# Fitting an antibody to a charged site on a helix-turn-helix protein

How does an antibody grip a surface where charged side chains sit among prolines, exposed backbone and a few hydrophobic residues? Polar groups need new partners when they give up water, while nonpolar ones need a close fit. That is the problem posed by the loops and helices of our target, an HTH cro/C1-type domain-containing protein from Actinomycetes.

The target sequence is: MDTTDQYTQEEIPLSPKGIGTWVRKRRQTLSITQQELATSTNVSRQAIARLEKGSPDVRLSTALDAIQALRGQGNGA

The starting antibody Fv is: VH: QVQLVQSGSEVKKPGASVTVSCKASGYTFLDYSIHWVRQAPGQGLEWIGWILIVNGETNYGQKFEDRVSMTRETSISTAYMELRSLRSDDTAVYYCLTNTDESDSLHAYWGQGTLVTVSS VL: DIQMTQSPSTLSASVGDRVTITCRASQTVEDELAWYQQKPGKAPNILIYKASSLANGVPARFSGGGSGTEFTLTISGLQPDDFATYYCQQSYEDPYTFGQGTKVEIK

The two are predicted to dock like this:
Amino acid sequence: MDTTDQYTQEEIPLSPKGIGTWVRKRRQTLSITQQELATSTNVSRQAIARLEKGSPDVRLSTALDAIQALRGQGNGA
Amino acid sequence: QVQLVQSGSEVKKPGASVTVSCKASGYTFLDYSIHWVRQAPGQGLEWIGWILIVNGETNYGQKFEDRVSMTRETSISTAYMELRSLRSDDTAVYYCLTNTDESDSLHAYWGQGTLVTVSS
Amino acid sequence: DIQMTQSPSTLSASVGDRVTITCRASQTVEDELAWYQQKPGKAPNILIYKASSLANGVPARFSGGGSGTEFTLTISGLQPDDFATYYCQQSYEDPYTFGQGTKVEIK
Repeated sequence: MDTTDQYTQEEIPLSPKGIGTWVRKRRQTLSITQQELATSTNVSRQAIARLEKGSPDVRLSTALDAIQALRGQGNGA
Repeated sequence: QVQLVQSGSEVKKPGASVTVSCKASGYTFLDYSIHWVRQAPGQGLEWIGWILIVNGETNYGQKFEDRVSMTRETSISTAYMELRSLRSDDTAVYYCLTNTDESDSLHAYWGQGTLVTVSS
Repeated sequence: DIQMTQSPSTLSASVGDRVTITCRASQTVEDELAWYQQKPGKAPNILIYKASSLANGVPARFSGGGSGTEFTLTISGLQPDDFATYYCQQSYEDPYTFGQGTKVEIK
């Protein structure tokens, strides 16, 4: 799988705020609710809300799972 | 069991710098950030900033931005906070802490605190 | 910055009393509010997170309530072990901020 194209075209700053902004913007573009993203990543809606707000307290795996769920498997380039 | 163990107390003169260490054990250090908080004698708690362990990114309170540096050494699971240009009102107990969100339960783990005394 | 204001600053109560400490935020923090207990010479210990969730190992006599800008910590049936200073803390936005503290004296 070539993930370089999506990362390069849609840079995700690796700060909590950068990740949060990217997650919120991508989710809204895909018309996915916070609850739907939470369900697909097996966390609470509140965890997704904290992630989108840029909380530094979000577990690393939660952030990575949300990013993976939203990448659209390369179709959204 | 999660533990955060801090370095020992320090006595400094105004204008000096101090570095406090915080060694973590009992959890995956890379997964969570470390926060630093201080408490002046007889006073309340004051947040200083955080460091994201996975990449070293920091965010500091505006009051501290030009005097504080937070770093970590992941190979020994240790975070560091340096405060420069010390003043007498920097005398405080400095705490590190982490918030972990494990399976339906949030836990807040604090270090034992490090007293930094700045004698004027 | 979000200011957190606690009341009262000091509270005297007898063993067995029900006491309530109030915390007000200068703007909404939704439910991102924690309560801590601190005894002299020790680090704070979390009691309540997410406004009303009891932290693991905390006695059931502690309860939290409220949302948005107004929050309470209630201790039902005050015990001698509850002599301490209590802090609220918001984690809604940086910088995280604490209330000024409420000292509970058993008398």

Every structure and binding outcome here comes from computation, and none from experiment. Binder residues carry the prefix VH or VL, and those without one belong to the target. Numbering runs sequentially along each chain, following no antibody scheme. Each mutant is made from the working design, the best so far, and compared with it.

## VH Ser33 to Gly

Does changing VH Ser33 to Gly make the antibody bind better? No, it is predicted to bind worse. This CDR-H1 serine rests against the target's Pro56 and hydrogen-bonds to its backbone. The mutant cannot be placed reliably on the target, perhaps because glycine offers no hydroxyl and loosens the main chain. Serine stays.

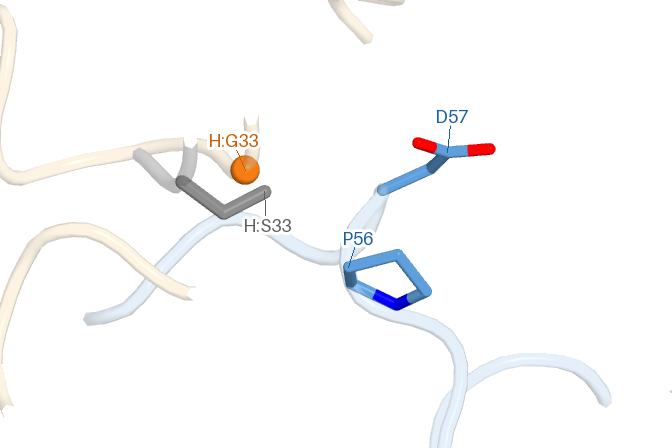
VH Ser33 to Gly beside target Pro56 and Asp57, with the old side chain gray, the new residue orange and the target blue. Each close-up shows one of several predicted models, with close polar atoms joined by dashes; the text follows the consensus of the predictions, so the two can differ.

## VH Leu52 to Phe and VL Tyr96 to Phe

With VH Leu52 to Phe and VL Tyr96 to Phe, is binding increased, decreased or unchanged? About unchanged, by prediction. In CDR-H2, VH Leu52 touches Pro16, and the larger ring adds Ser15. In CDR-L3, VL Phe96 still meets Pro56 but lacks the hydroxyl that bonded to Asp57. A gain may offset a loss, though the pair cannot establish that. Neither replacement is kept.

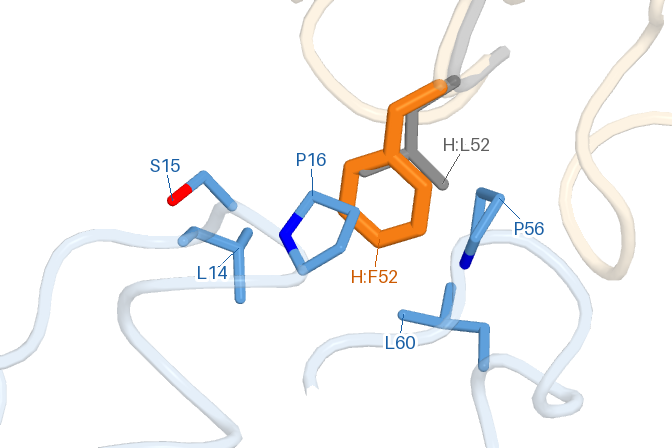
VH Leu52 to Phe with target Leu14, Ser15, Pro16, Pro56 and Leu60.

## VH Trp50 to Ile

Which direction does binding move with VH Trp50 to Ile? Steeply downward in the prediction. This CDR-H2 tryptophan lies against both Pro16 and Pro56, and proline rings pack well on aromatic faces. Isoleucine is probably too small to span them, and no dependable complex emerges. We keep tryptophan.

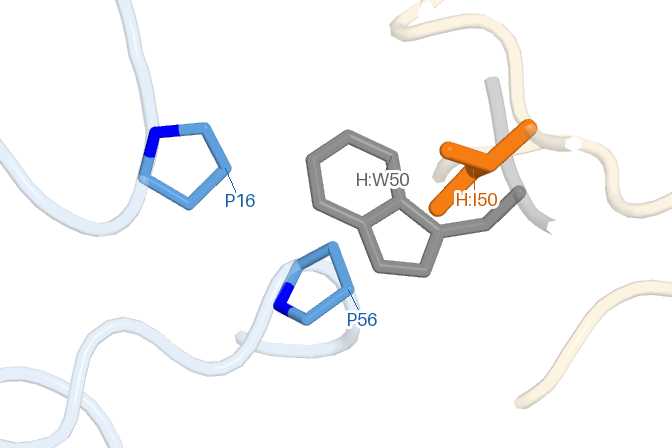
VH Trp50 to Ile beside target Pro16 and Pro56.

## VH Ser33 to Ile

Does VH Ser33 to Ile improve binding? No, predicted binding is far worse, and the antibody's position becomes uncertain. Isoleucine cannot supply serine's side-chain hydrogen bond to the Pro56 backbone, and its branched bulk may crowd that loop. Together with the glycine result, this suggests a need for something both small and polar, so serine remains.

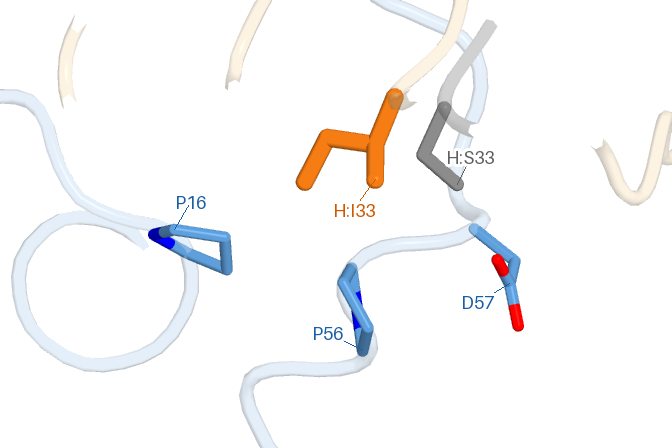
VH Ser33 to Ile near target Pro16, Pro56 and Asp57.

## VH Leu30 to Ile and VH Ser33 to Glu

Do VH Leu30 to Ile and VH Ser33 to Glu raise binding, lower it or leave it alone? They lower computed binding greatly. VH Leu30 only grazes Leu60, whereas VH Ser33 holds Pro56. With no trustworthy structure for the mutant, we can only suspect that glutamate brings too much bulk and negative charge near Asp57. Both replacements are dropped.

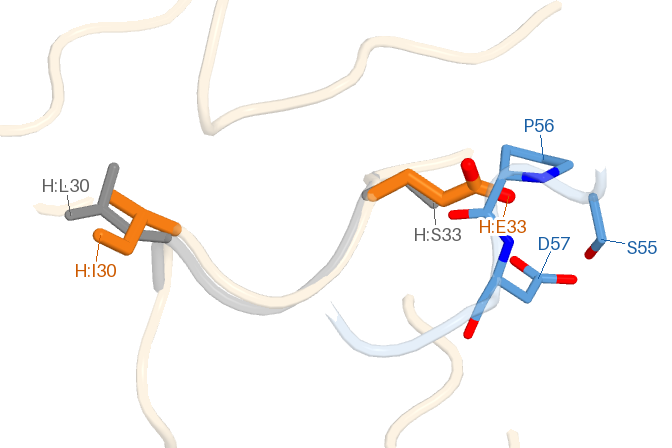
VH Ser33 to Glu and VH Leu30 to Ile, overlaid on the earlier pose, with target Ser55, Pro56 and Asp57.

## VH His35 to Tyr

Which way does VH His35 to Tyr take binding? Far downward, the model predicts. The histidine, in CDR-H1, hydrogen-bonds to Asp57, while the mutant finds no convincing placement. Tyrosine can also donate a hydrogen bond, but its longer reach probably misplaces the donor. Histidine is retained.

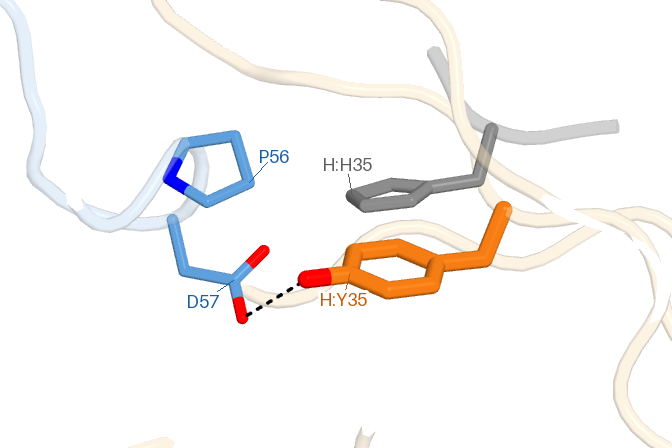
VH His35 to Tyr beside target Pro56 and Asp57.

## VH Asp101 to Asn

Does VH Asp101 to Asn help the antibody bind? No, predicted binding stays about the same. The CDR-H3 aspartate forms a salt bridge with Arg50 on a target helix, whereas neutral asparagine merely brushes it. That bridge apparently contributes little overall, perhaps because pairing the charges costs them contact with water. The working design is unchanged.

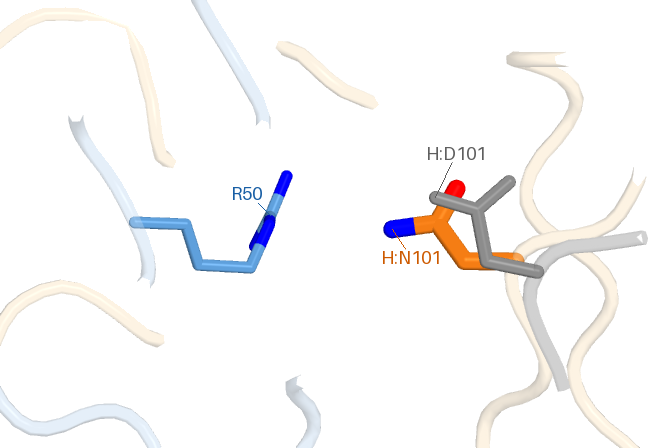
VH Asp101 to Asn next to target Arg50.

## VH Trp50 to Gly and VL Tyr92 to Glu

Is binding stronger, weaker or the same with VH Trp50 to Gly and VL Tyr92 to Glu? Much weaker, as modelled, and the binding geometry is unresolved. Glycine removes the ring covering Pro16 and Pro56, while glutamate replaces a CDR-L3 tyrosine that leans on Lys53. The earlier isoleucine mutant makes losing tryptophan a plausible cause, but we cannot judge the glutamate separately. Neither goes forward.

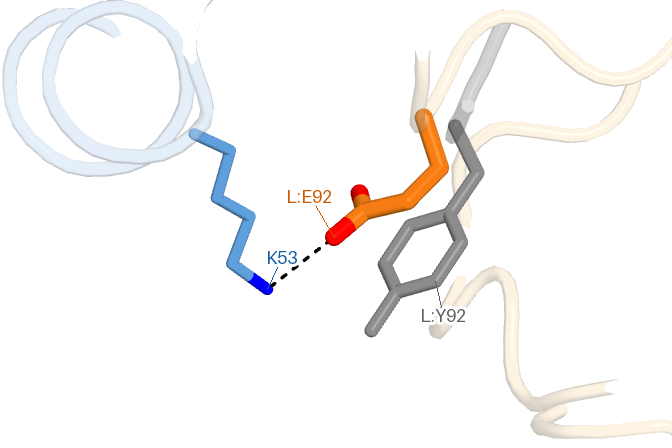
VL Tyr92 to Glu next to target Lys53.

## VH Asp101 to Tyr

Where does binding go with VH Asp101 to Tyr? Upward in the prediction, and this mutant becomes the working design. Tyrosine trades the salt bridge for packing against Arg50, whose flat, positive end suits an aromatic ring. Meanwhile VH Asp104 picks up a salt bridge to Arg50 and a hydrogen bond to Ser44.

There are apparent costs. VL Glu32 loses its bridge to Arg50, VL Tyr92 its packing on Lys53, and VL Tyr96 its bond to Asp57, while VL Lys50 approaches the similarly charged Lys53. The new CDR-H3 arrangement seems to outweigh them.

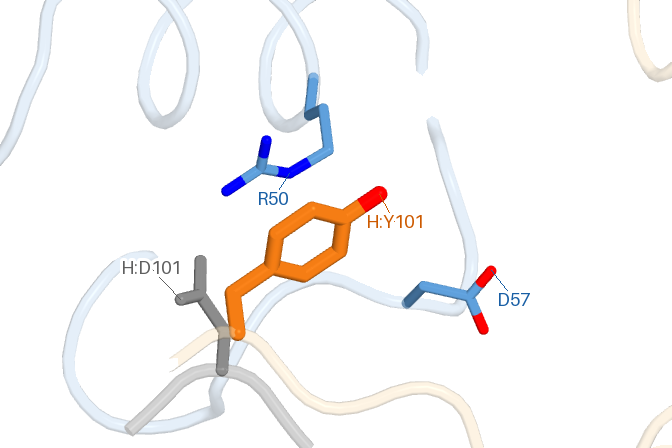
VH Asp101 to Tyr with target Arg50 and Asp57.

## VH Asp104 to Ser

Does VH Asp104 to Ser strengthen binding? No, binding is expected to weaken. Serine keeps only a glancing contact with Ser44, giving up both the hydrogen bond there and the salt bridge to Arg50. This suggests that aspartate's reach and charge matter in the rearranged interface, and it stays.

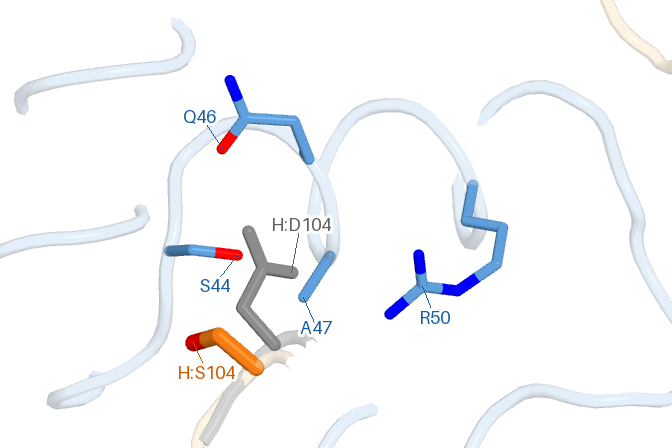
VH Asp104 to Ser with target Ser44, Gln46, Ala47 and Arg50.

## VH Tyr32 to Arg and VL Tyr96 to Thr

Do VH Tyr32 to Arg and VL Tyr96 to Thr leave binding increased, decreased or unchanged? Sharply decreased, by prediction, with no reliable bound arrangement. VH Tyr32 lies along Arg59, so arginine would put positive charge beside positive charge. VL Tyr96 now hardly reaches Pro56, which points suspicion toward the VH replacement without isolating it. Both tyrosines remain.

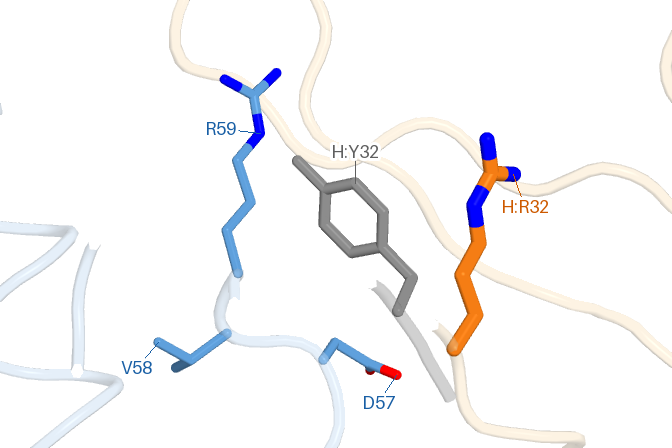
VH Tyr32 to Arg near target Asp57, Val58 and Arg59.

## VH Ser33 to Trp and VH Glu57 to Ser

Which direction does binding take with VH Ser33 to Trp and VH Glu57 to Ser? Computed binding falls a long way, and the pair is discarded. In the working design, VH Ser33 bonds to the Pro56 backbone and VH Glu57, in CDR-H2, touches Ser15. The mutant's contacts are uncertain. Tryptophan probably overfills serine's space, although shortening the glutamate may also hurt.

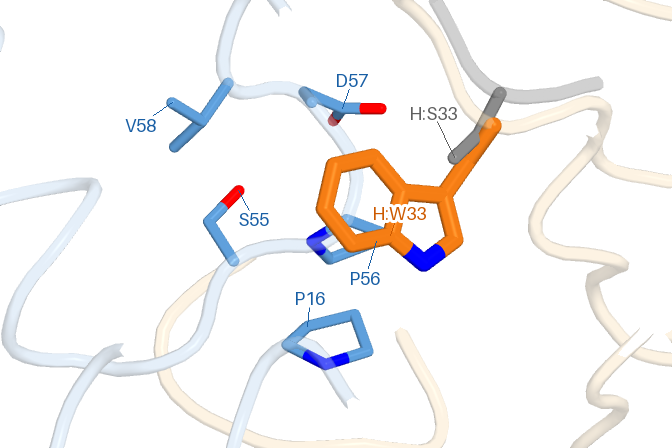
VH Ser33 to Trp, overlaid on the earlier pose, with target Pro16 and Ser55 through Val58.

## VH Leu52 to Phe

Does VH Leu52 to Phe, on its own, make the antibody bind better? Yes, predicted binding goes up, and the replacement joins the working design. Where leucine meets only Pro16, phenylalanine also reaches Leu14, Ser15 and Ile19, plausibly covering this partly hydrophobic patch more fully. VL Tyr96 also regains its packing against Pro56.

The earlier mutant with this replacement carried VL Phe96 and lacked VH Tyr101. Either difference could explain why no benefit appeared there.

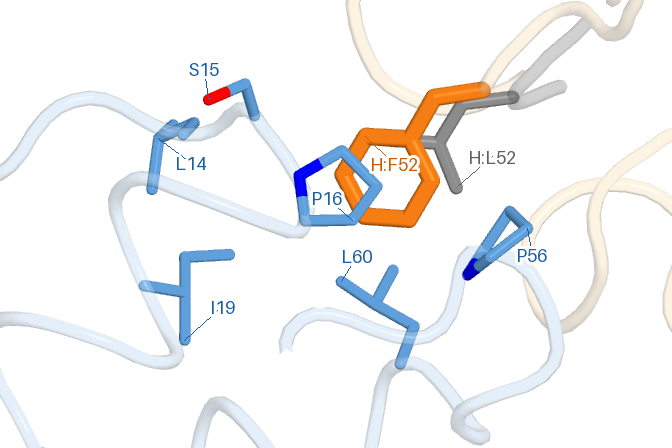
VH Leu52 to Phe with target Leu14, Ser15, Pro16, Ile19, Pro56 and Leu60.

## VH Asp31 to Ile

Does VH Asp31 to Ile increase binding, decrease it or leave it level? It decreases modelled binding severely. This CDR-H1 aspartate packs against Arg59 and forms a salt bridge with it, while its backbone hydrogen-bonds to that of Leu60. Isoleucine yields no credible placement, possibly because Arg59 loses its acidic partner. The replacement is set aside.

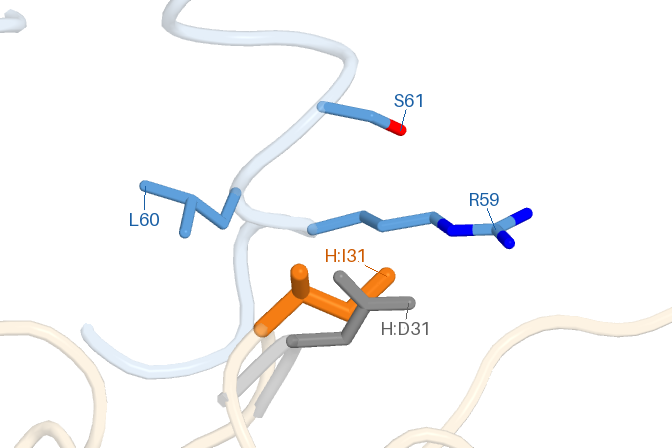
VH Asp31 to Ile, overlaid on the earlier pose, with target Arg59, Leu60 and Ser61.

## VH His35 to Asp and VH Asn99 to Phe

Which way does binding move with VH His35 to Asp and VH Asn99 to Phe? Far downward, by prediction. Both original residues hydrogen-bond to Asp57, with the histidine also touching Pro56 and the CDR-H3 asparagine nestling against Asp57 itself. Aspartate could repel that carboxylate, and phenylalanine offers it no donor. The mutant's structure is too uncertain to check either idea, and neither replacement is kept.

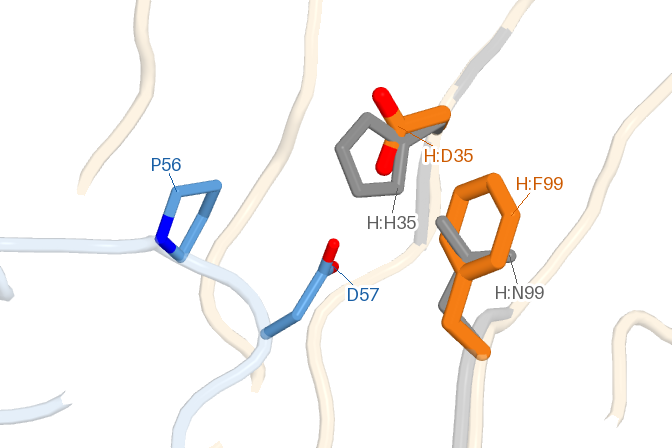
VH His35 to Asp and VH Asn99 to Phe, overlaid on the earlier pose, with target Pro56 and Asp57.

## VH Asp31 to Glu and VL Glu30 to Asp

Do VH Asp31 to Glu and VL Glu30 to Asp improve binding? Yes, it is predicted to rise, and both enter the working design. VH Glu31 preserves aspartate's contacts and adds hydrogen bonds to the backbones of Leu60 and Ser61 and to the Ser61 side chain. Its extra methylene probably lets it reach the start of this helix, where backbone amides welcome a carboxylate.

In CDR-L1, VL Glu30 had a salt bridge to Lys53, but the shorter aspartate makes no lasting target contact. The contacts suggest that the gain lies in VH, though neither replacement is tested alone.

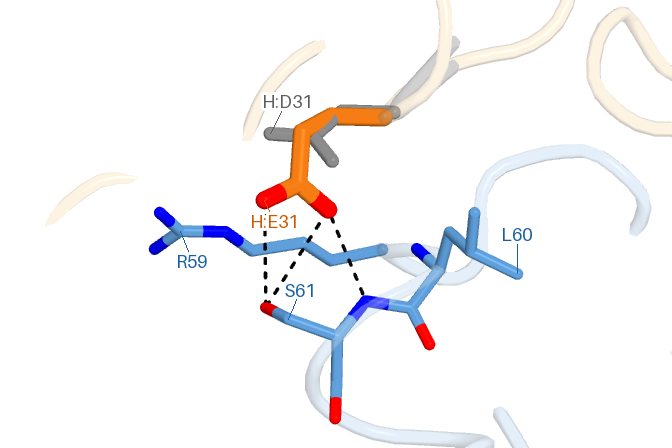
VH Asp31 to Glu beside target Arg59, Leu60 and Ser61.

## VH Glu31 to Ile and VH Ser33 to Val

Is binding increased, decreased or unchanged by VH Glu31 to Ile and VH Ser33 to Val? Greatly decreased in the prediction, which offers no secure pose. These nonpolar side chains cannot reproduce glutamate's polar bonds to Arg59, Leu60 and Ser61, or serine's to Pro56. Isoleucine alone fared badly at each position, so both may contribute. Neither is adopted.

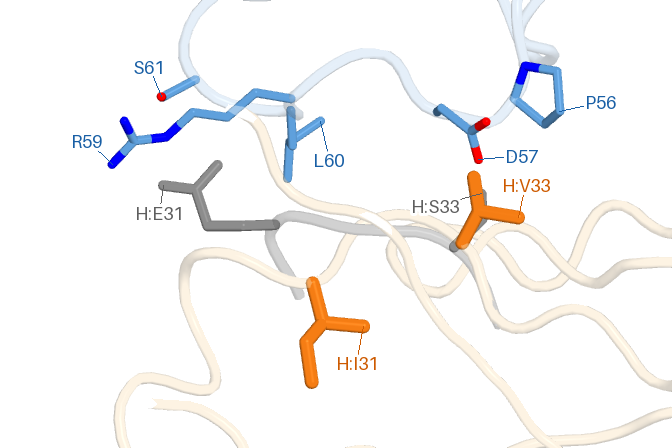
VH Glu31 to Ile and VH Ser33 to Val, overlaid on the earlier pose, with target Pro56, Asp57 and Arg59 through Ser61.

## What does this target want from a binder?

The best design overall carries VH Asp31 to Glu, VH Leu52 to Phe, VH Asp101 to Tyr and VL Glu30 to Asp. It is predicted to bind far better than the start, with a confidently modelled interface.

Its sequence is: VH: QVQLVQSGSEVKKPGASVTVSCKASGYTFLEYSIHWVRQAPGQGLEWIGWIFIVNGETNYGQKFEDRVSMTRETSISTAYMELRSLRSDDTAVYYCLTNTYESDSLHAYWGQGTLVTVSS VL: DIQMTQSPSTLSASVGDRVTITCRASQTVDDELAWYQQKPGKAPNILIYKASSLANGVPARFSGGGSGTEFTLTISGLQPDDFATYYCQQSYEDPYTFGQGTKVEIK

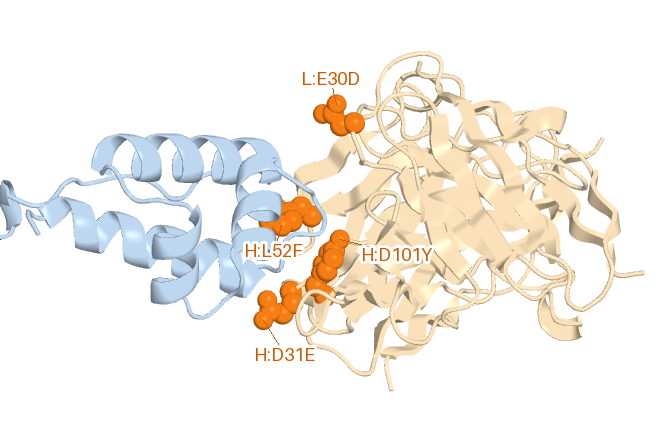
The final complex, with the target pale blue, the binder pale orange and side chains that differ from the start as orange spheres.

The predictions favor an interface carried mainly by VH. Around Pro56 and Asp57, they prefer compact hydrogen-bonding side chains: VH Ser33, VH His35 and probably VH Asn99. Broad aromatics suit the nonpolar surface, with VH Trp50 across Pro16 and Pro56, and VH Phe52 on Pro16 and Ile19.

For the arginines, the favored pattern is a ring plus an acid. VH Tyr101 and VH Asp104 serve Arg50, while VH Tyr32 and VH Glu31 serve Arg59, the glutamate also reaching Ser61. VL contacts seem more negotiable, ending with VL Glu32 bridging to Lys53 and VL Lys50 still near that same positive charge.

The predictions argue against shrinking VH Trp50, making VH Ser33 larger or smaller, putting bulkier residues against Asp57, or removing the acids at VH positions 31 and 104.